# Fitting a nanobody to a helical surface on a bacterial peroxidase

The site on this peroxidase from Pseudomonadota posed a mixed chemical problem. Aliphatic side chains lay beside acidic and basic ones on a largely helical surface, next to a loop with exposed backbone. A binder had to cover the greasy parts without stranding the polar groups.

Target sequence: MRGLKLSQLAGTWSRDQNFIAFLNATVSTGFGLGPDQRDPADHIRSTCRVASRRDLDTDPQAAITFDVAIRKPYMRWAEQCRNNPN

Starting nanobody, 124 residues: QVQLVESGGGLVQPGGSLRLSCAASGFTISDYAMGWFRQDPGKEREFVAALSDYGGITAYADSVKGRFTISRDNAKNTLYLQMNNPKPEDTAVYYCARFTVVISGGGFRFSFYWGQGTQVTVSS

Computed backbone of the complex, before any changes:
């Protein structure tokens, strides 16, 4: 799992219900996959200032931004949920 | 409490090498993206290099790419900057940094915990 390219990880997470729950809990409400909902993929692109997820694999500064602003906060949130399920 | 202490700065000749160290305490260095910045007197701090634990991601400013290498030793909780073939324009105070972010609305900005800095002088 931890060998995925960042573009693949971003693509997978943008459709993942746990990641969507993370965004709704920590960024703002309204994230989801429906037409009236905030698109998680758009949030990732705007946060990292990239036009395409593939840029995460070729722009190291965008990759560091993804790591700092998306991946590490999500991983910490997910770990906290496992350790404190209530 | 979070502390970052830089060391290893000093005078170096062009074409030589120097290794900066940043000892971290109060947190585990592998849990965070870490970086090096530098500052000339009277100017804003300039990004030099960053390191993440995911997939070995590193990022470098164009001005140092191929000459500087960021690394860390998790057992020593220490970040490094290897400065090969330094140039007079690399003269600056070098700061170790722990990256964090402040997210609001549709944007973000980096925020940092900073060390005290270590002077590097490249003689001409």
């Amino acid at each position: 799992m931890r060998g995925l390219k960042l573009s693949q990880l971003a693509g997978t997470w943008s459709r993942d219900q746990n990641f969507i729950a993370f965004l709704n809990a920590t960024v703002s409400t309204g994230f989801g996959l429906g037409p009236d909902q905030r698109d998680p993929a758009d949030h990732i692109r705007s946060t990292c200032r990239v036009a395409s997820r593939r840029d995460l694999d070729t722009d190291p500064q965008a990759a560091i931004t993804f790591d700092v602003a998306i991946r590490k906060p999500y991983m910490r949130w997910a770990e906290q949920c496992r350790n404190n399920p209530n | 409490q979070v502390q970052l202490v830089e060391s290893g700065g000093g005078l170096v000749q062009p074409g030589g090498s120097l290794r900066l160290s940043c000892a971290a305490s109060g947190f585990t260095i592998s849990d965070y993206a870490m970086g090096w910045f530098r500052q000339d007197p009277g100017k804003e701090r300039e990004f030099v290099a960053a390191l993440s634990d995911y997939g070995g991601i590193t990022a470098y400013a164009d001005s140092v790419k191929g000459r500087f290498t960021i690394s860390r030793d998790n057992a020593k909780n220490t970040l490094y900057l290897q400065m090969n073939n330094p140039k007079p324009e690399d003269t600056a105070v070098y700061y170790c940094a722990r990256f964090t972010v402040v997210i609001s609305g549709g944007g973000f900005r980096f925020s940092f915990y900073w060390g005290q800095g270590t002077q590097v002088t490249v003689s001409s």

Nothing was measured: the structures were predicted, and each effect on binding was a computed judgment of the modelled interface. Nanobody numbering is sequential along the chain, without an antibody scheme. Mutations were made in the parent sequence, the best design up to that point, and compared with it.

## Trial 1: Gly55→Arg

Gly55, in the nanobody's CDR2, had no steady contact with the target. Arginine there scored far below the parent sequence and gave no reliable pose. The contacts offered no explanation.

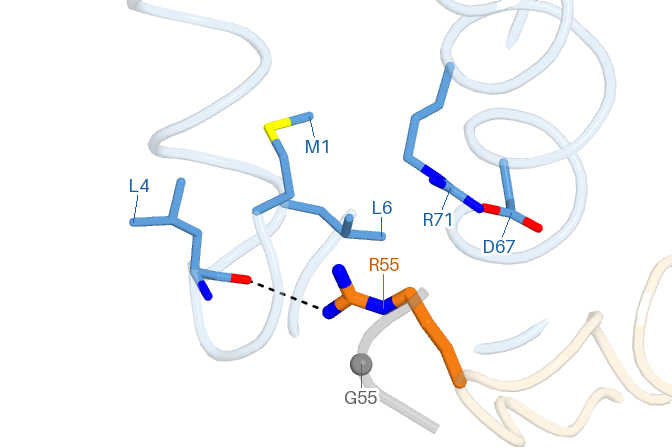
Gly55→Arg near target Leu4, Leu6, Asp67 and Arg71, with the old side chain gray, the new one orange and target residues blue. Only one of the repeated predictions is pictured each time, with dashes for its possible hydrogen bonds; the discussion ignores those that don't recur across predictions.

## Trial 2: Ala50→Thr

Ala50 of CDR2 rested against target Ile64. Threonine ranked far worse, and the complex could not be modelled with confidence. A branched, partly polar side chain may have been too much for a spot that a methyl group already filled.

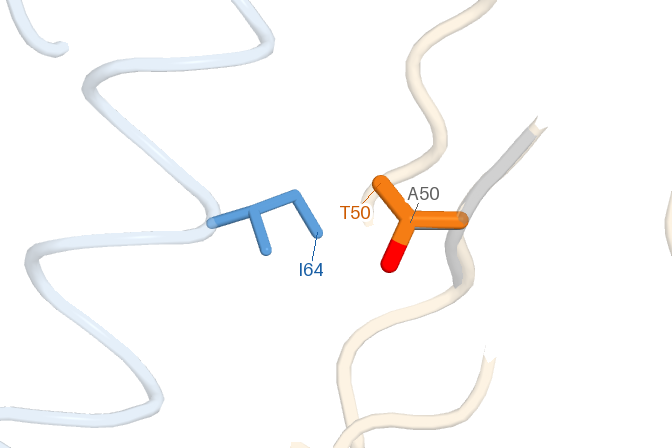
Ala50→Thr, overlaid on the earlier pose beside target Ile64.

## Trial 3: Ala33→Leu

Ala33, in CDR1, only grazed target Asp67 and Val68. Leucine was computed to be strongly unfavorable, with no dependable binding mode. The light contact probably did not mean there was room for three more carbons.

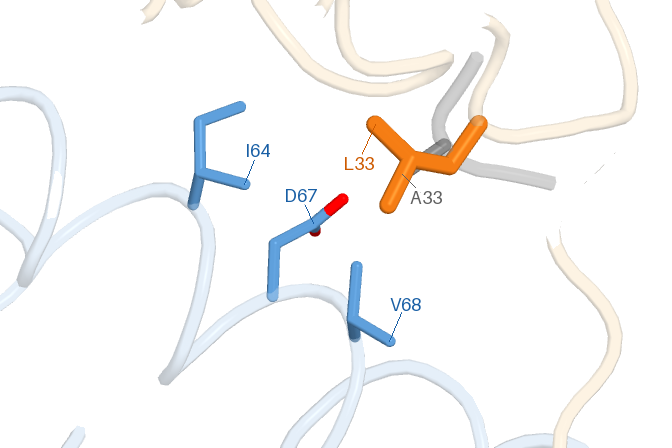
Ala33→Leu near target Ile64, Asp67 and Val68.

## Trial 4: Ser52→Leu

Ser52 of CDR2 lay against target Asp67 and hydrogen-bonded to it. Leucine came out ahead in the prediction and entered the parent sequence.

It gave up the hydrogen bond but packed on target Ala63, Ile64 and Asp67. Nanobody Phe47 and Phe99 also reached Ile64, while Ile57 left Ala63. Covering this nonpolar patch was apparently worth more than the serine's polar bond.

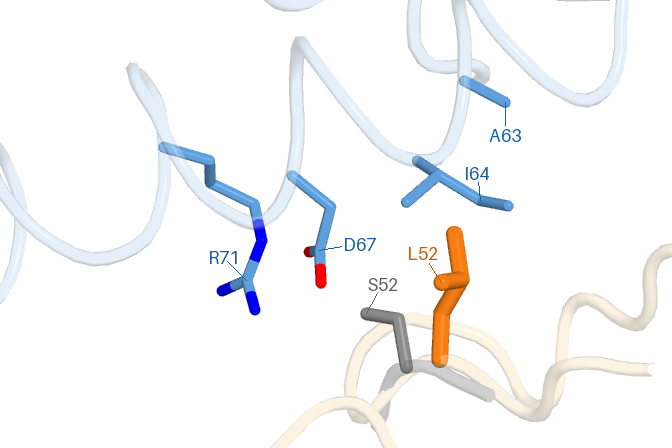
Ser52→Leu among target Ala63, Ile64, Asp67 and Arg71.

## Trial 5: Phe99→Leu

The ring of Phe99, in CDR3, sat on target Ile64 and Val68. Leucine scored far above it and was carried forward.

The new side chain kept only Ile64. However, nanobody Asp53 gained a backbone hydrogen bond with target Asp67, packed on Arg71, and no longer held its negative charge close to that of Asp67. Removing the bulky ring may have let CDR2 settle better against the helix.

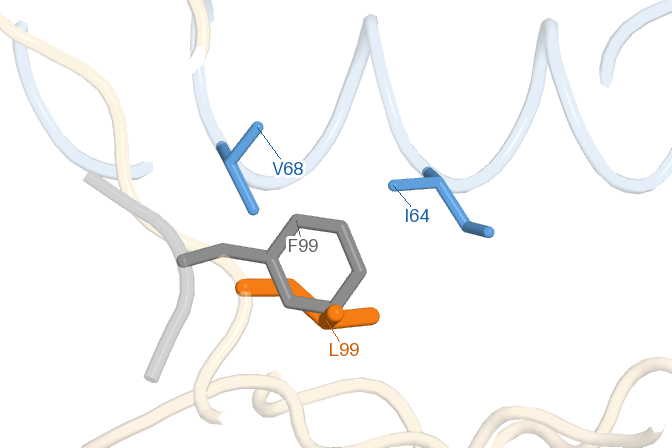
Phe99→Leu beside target Ile64 and Val68.

## Trial 6: Gly55→Arg

Gly55 still lacked a steady target contact in the parent sequence, which now held Leu52 and Leu99. The calculation strongly disfavored arginine and found no convincing pose. Those two leucines had not made the position receptive, for reasons that remained unclear.

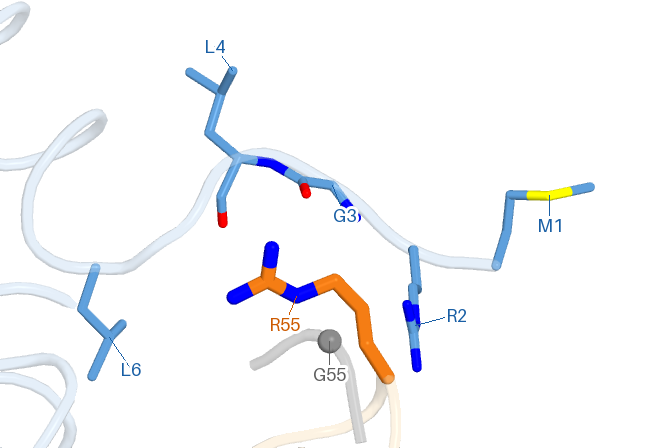
Gly55→Arg, overlaid on the earlier pose near target Met1, Arg2, Gly3, Leu4 and Leu6.

## Trial 7: Phe110→Leu

Phe110 of CDR3 leaned on target Thr65. The leucine variant ranked worse and was dropped.

Leu110 met target Ile64 and Val68 instead, and nanobody Leu99 also reached Val68. Nanobody Phe108 traded target Thr47 for Phe22 and Thr26. In this background the smaller residue seemed to rearrange CDR3, and the new contacts apparently did not repay the lost ones.

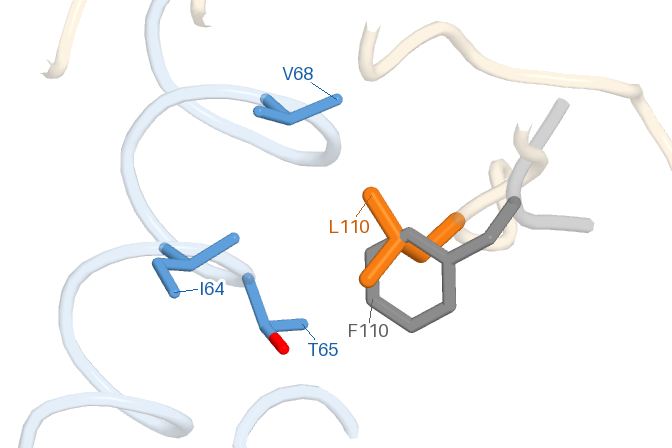
Phe110→Leu near target Ile64, Thr65 and Val68.

## Trial 8: Gly106→Ala

Gly106, in CDR3, brushed target Thr26 and Val27. Alanine scored about level with it, so glycine stayed. The added methyl found no steady contact, which suggested a position at the edge of the interface.

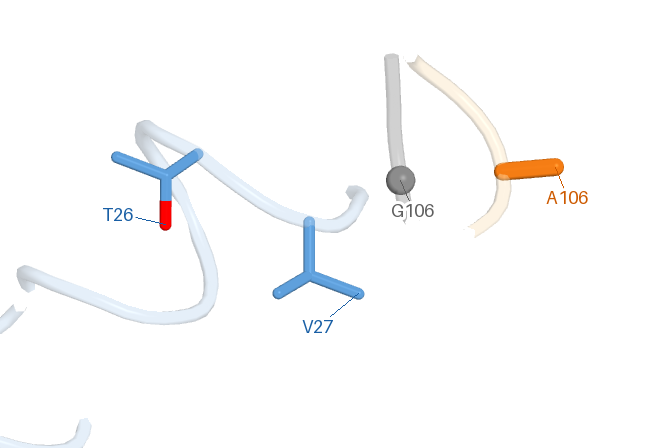
Gly106→Ala near target Thr26 and Val27.

## Trial 9: Phe108→Leu

Phe108 of CDR3 spanned target Thr47 and Ala69. With leucine the design came out far behind in the prediction.

Only the Ala69 contact survived. Nanobody Asp53 also lost its backbone bond with target Asp67 and its packing on Arg71, and again sat close to the like charge of Asp67. The ring's reach was probably needed to hold Thr47 and steady the whole pose.

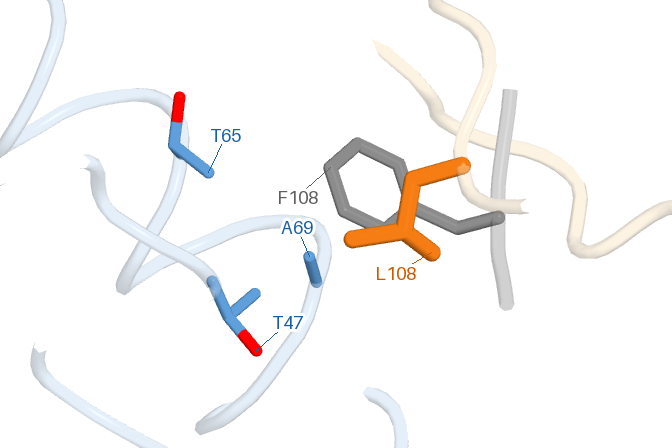
Phe108→Leu near target Thr47, Thr65 and Ala69.

## Trial 10: Asp53→Glu

Asp53 of CDR2 formed salt bridges with target Arg71 and Lys72, packed on Arg71 and shared a backbone hydrogen bond with Asp67. Glutamate was computed to be highly unfavorable, leaving the pose uncertain. Since the charge was unchanged, the extra methylene presumably misplaced the carboxylate.

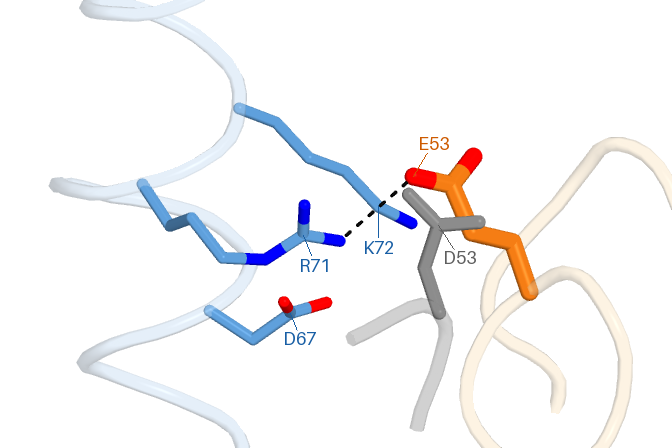
Asp53→Glu near target Asp67, Arg71 and Lys72.

## Trial 11: Ala50→Met

Ala50 still touched target Ile64. Methionine scored far below the parent sequence.

It retained that contact, but nanobody Asp53 lost its backbone bond with target Asp67 and its packing on Arg71, and the two aspartates' charges drew close. Both a polar and a nonpolar replacement had now fared badly, pointing to size as the limit.

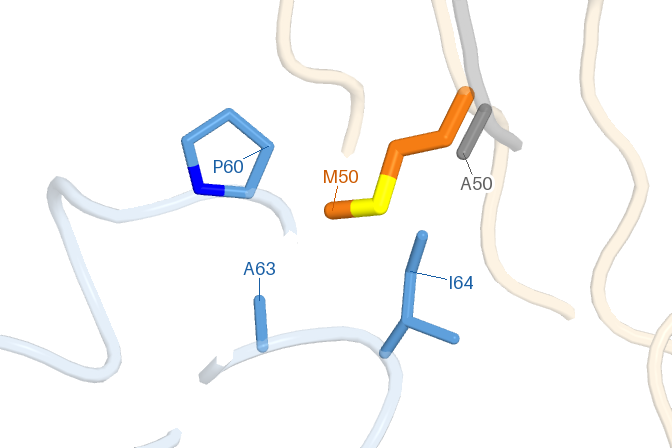
Ala50→Met near target Pro60, Ala63 and Ile64.

## Trial 12: Gly55→Arg and Leu99→Ile

Gly55 in CDR2 had no steady partner, and Leu99 in CDR3 packed on target Ile64. The double mutant ranked better and became the parent sequence.

Arg55 lay against target Gly3 and hydrogen-bonded to the backbone of Leu4, while Ile99 covered both Ile64 and Val68. Arginine alone had scored far below the same parent sequence, so its effect appeared to depend on position 99. Isoleucine was not tested alone, and the gain could be assigned only to the pair.

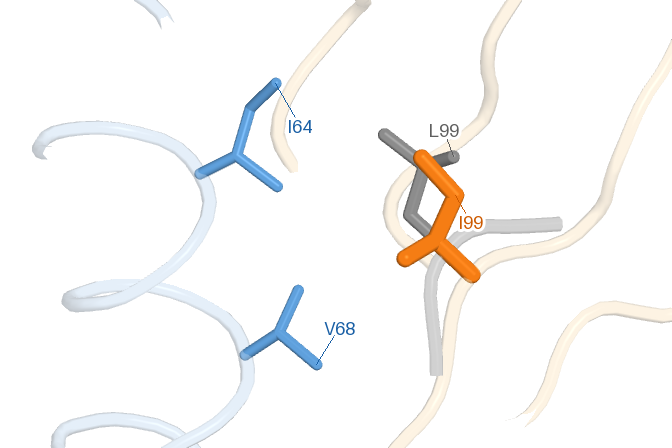
Leu99→Ile beside target Ile64 and Val68.

## Trial 13: Ile103→Pro

Ile103, in CDR3, rested on target Pro73. Proline was heavily disfavored by the calculation, and no trustworthy pose emerged. It shortens the side chain, removes a backbone NH and restricts the loop, and any of these could have been responsible.

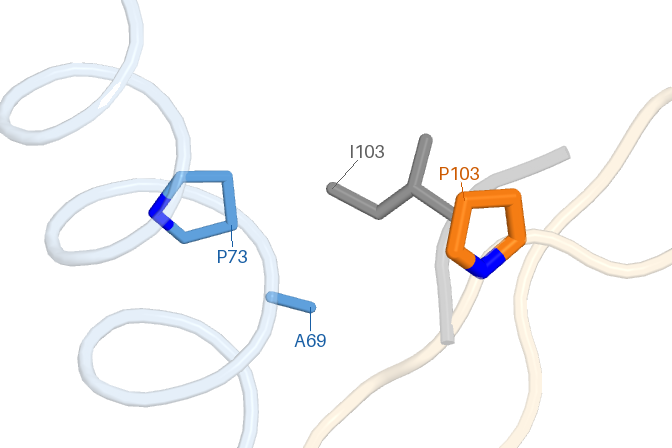
Ile103→Pro, overlaid on the earlier pose near target Ala69 and Pro73.

## Trial 14: Gly106→Tyr

Gly106 now just skimmed target Val27. Tyrosine ranked about the same and was not kept. Like alanine, it made no steady contact, so side chains here probably pointed into solvent.

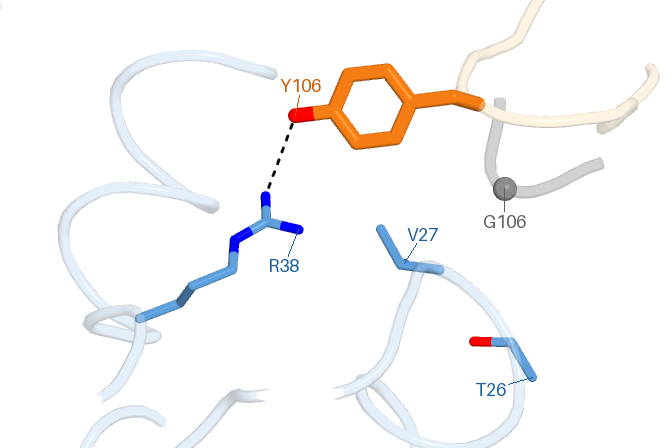
Gly106→Tyr near target Thr26, Val27 and Arg38.

## Trial 15: Leu52→Lys

Leu52 covered target Ala63, Ile64 and Asp67. Lysine came out far behind in the prediction, without a credible pose. Although it might have paired with Asp67, burying a charge against Ala63 and Ile64 likely cost too much.

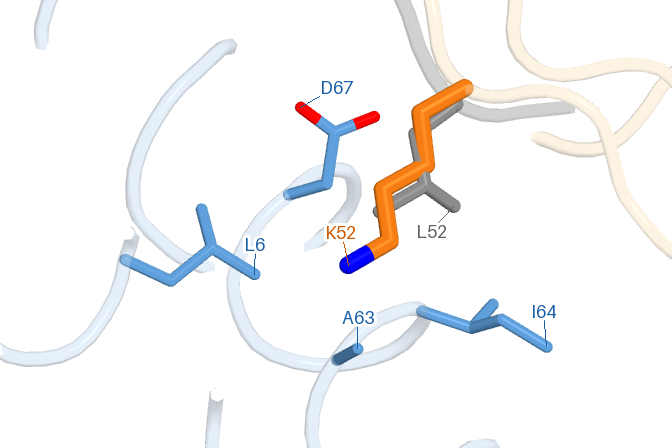
Leu52→Lys, overlaid on the earlier pose near target Leu6, Ala63, Ile64 and Asp67.

## Trial 16: Phe110→Leu

Phe110 still lay on target Thr65, now in a parent sequence with Arg55 and Ile99. Leucine was computed to be roughly neutral, and phenylalanine was retained.

This time Leu110 kept Thr65 and added Val68, while nanobody Phe108 gained target Val27 without losing Thr47. Preserving both threonine contacts may explain why the penalty of trial 7 did not recur.

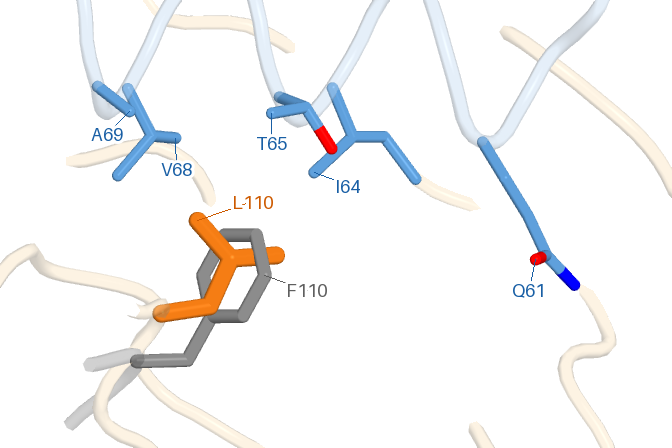
Phe110→Leu near target Ile64, Thr65, Val68 and Ala69.

## Trial 17: Val102→Ile and Ser111→Tyr

Neither Val102 nor Ser111, both in CDR3, touched the target steadily. Together the mutations scored far below the parent sequence and left the binding mode unresolved. Contacts did not explain this, and the trial could not separate the two effects.

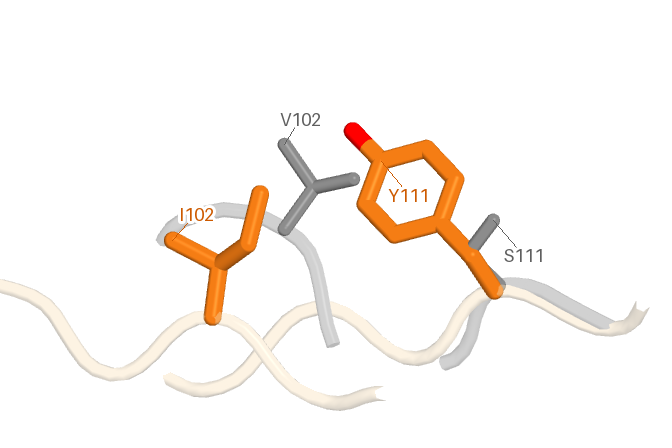
Val102→Ile and Ser111→Tyr, overlaid on the earlier pose, with no target residue close enough to draw.

## Trial 18: Ser111→Tyr

Ser111, which had no steady target partner, was next mutated alone. The design ranked far worse.

Tyr111 made no steady contact either, yet the pose shifted. Nanobody Phe47 left target Ile64, and Asp53 and Tyr54 lost their backbone bonds with target Asp67. The large ring perhaps acted indirectly by reshaping CDR3. It could have accounted for trial 17 by itself, leaving Val102→Ile unjudged.

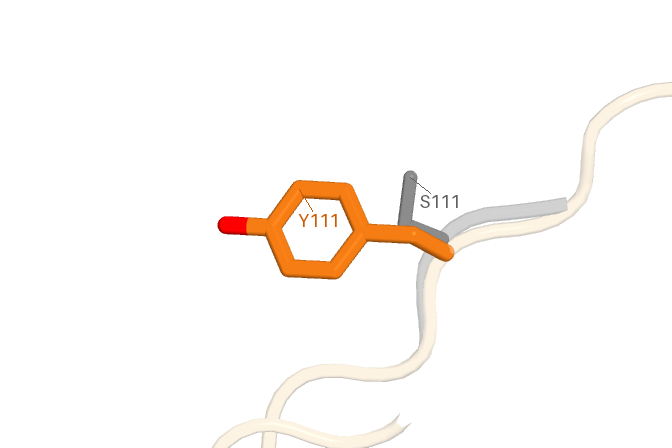
Ser111→Tyr, with the old binder overlaid on the new pose and no target residue close enough to draw.

## Trial 19: Tyr54→Met

Tyr54 of CDR2 packed on target Leu4, Leu6, Leu9 and Arg71, hydrogen-bonded to the Leu4 backbone and shared a backbone bond with Asp67. Methionine was strongly disfavored by the calculation and yielded no reliable complex. Though hydrophobic, it lacks the flat ring and hydroxyl that probably suited this leucine cluster and its exposed backbone.

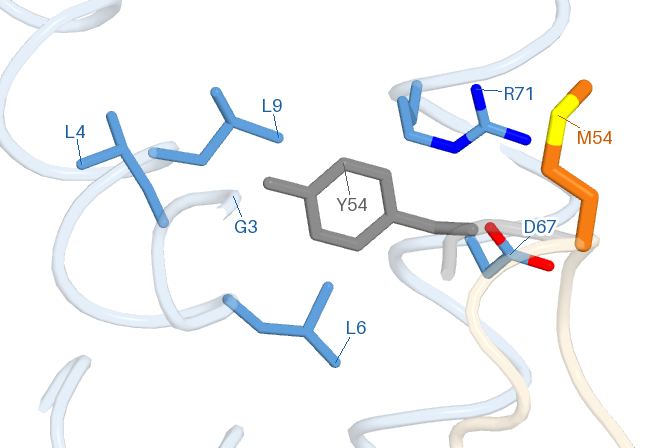
Tyr54→Met, overlaid on the earlier pose near target Leu4, Leu6, Leu9, Asp67 and Arg71.

## The best design and what the site favored

The best design came from trial 12 and differed from the start by Ser52→Leu, Gly55→Arg and Phe99→Ile. It ranked far better than the starting nanobody, with a confidently predicted interface.

Final sequence: QVQLVESGGGLVQPGGSLRLSCAASGFTISDYAMGWFRQDPGKEREFVAALLDYRGITAYADSVKGRFTISRDNAKNTLYLQMNNPKPEDTAVYYCARITVVISGGGFRFSFYWGQGTQVTVSS

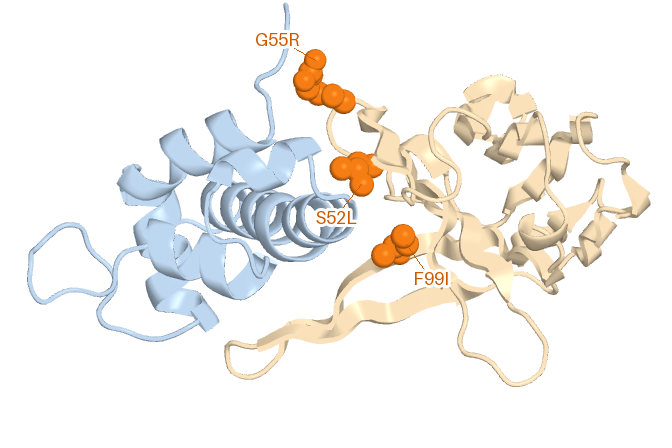
The final complex, with the target pale blue, the binder pale orange and the side chains that differ from the start as orange spheres.

The predictions favored a snug nonpolar cover over target Ala63, Ile64 and Val68. That meant leucine at nanobody position 52, a medium aliphatic residue at 99 and small alanines at 33 and 50, with Phe47 and Val101 also packing on this helix.

Around that core, they favored the short acidic Asp53 against target Arg71 and Lys72, and Tyr54 against the N-terminal leucines. In CDR3 they favored Phe108 reaching target Thr47 and Ile103 on target Pro73. Arg55 engaged the target's N-terminal loop, but was favorable only together with Ile99. Position 106 tolerated alanine and tyrosine without gain, and leucine at 110 at best matched phenylalanine.

The calculations argued against extra bulk at nanobody positions 33, 50 and 111, lysine at 52, a longer acid at 53, proline at 103, and giving up the rings at 54 and 108.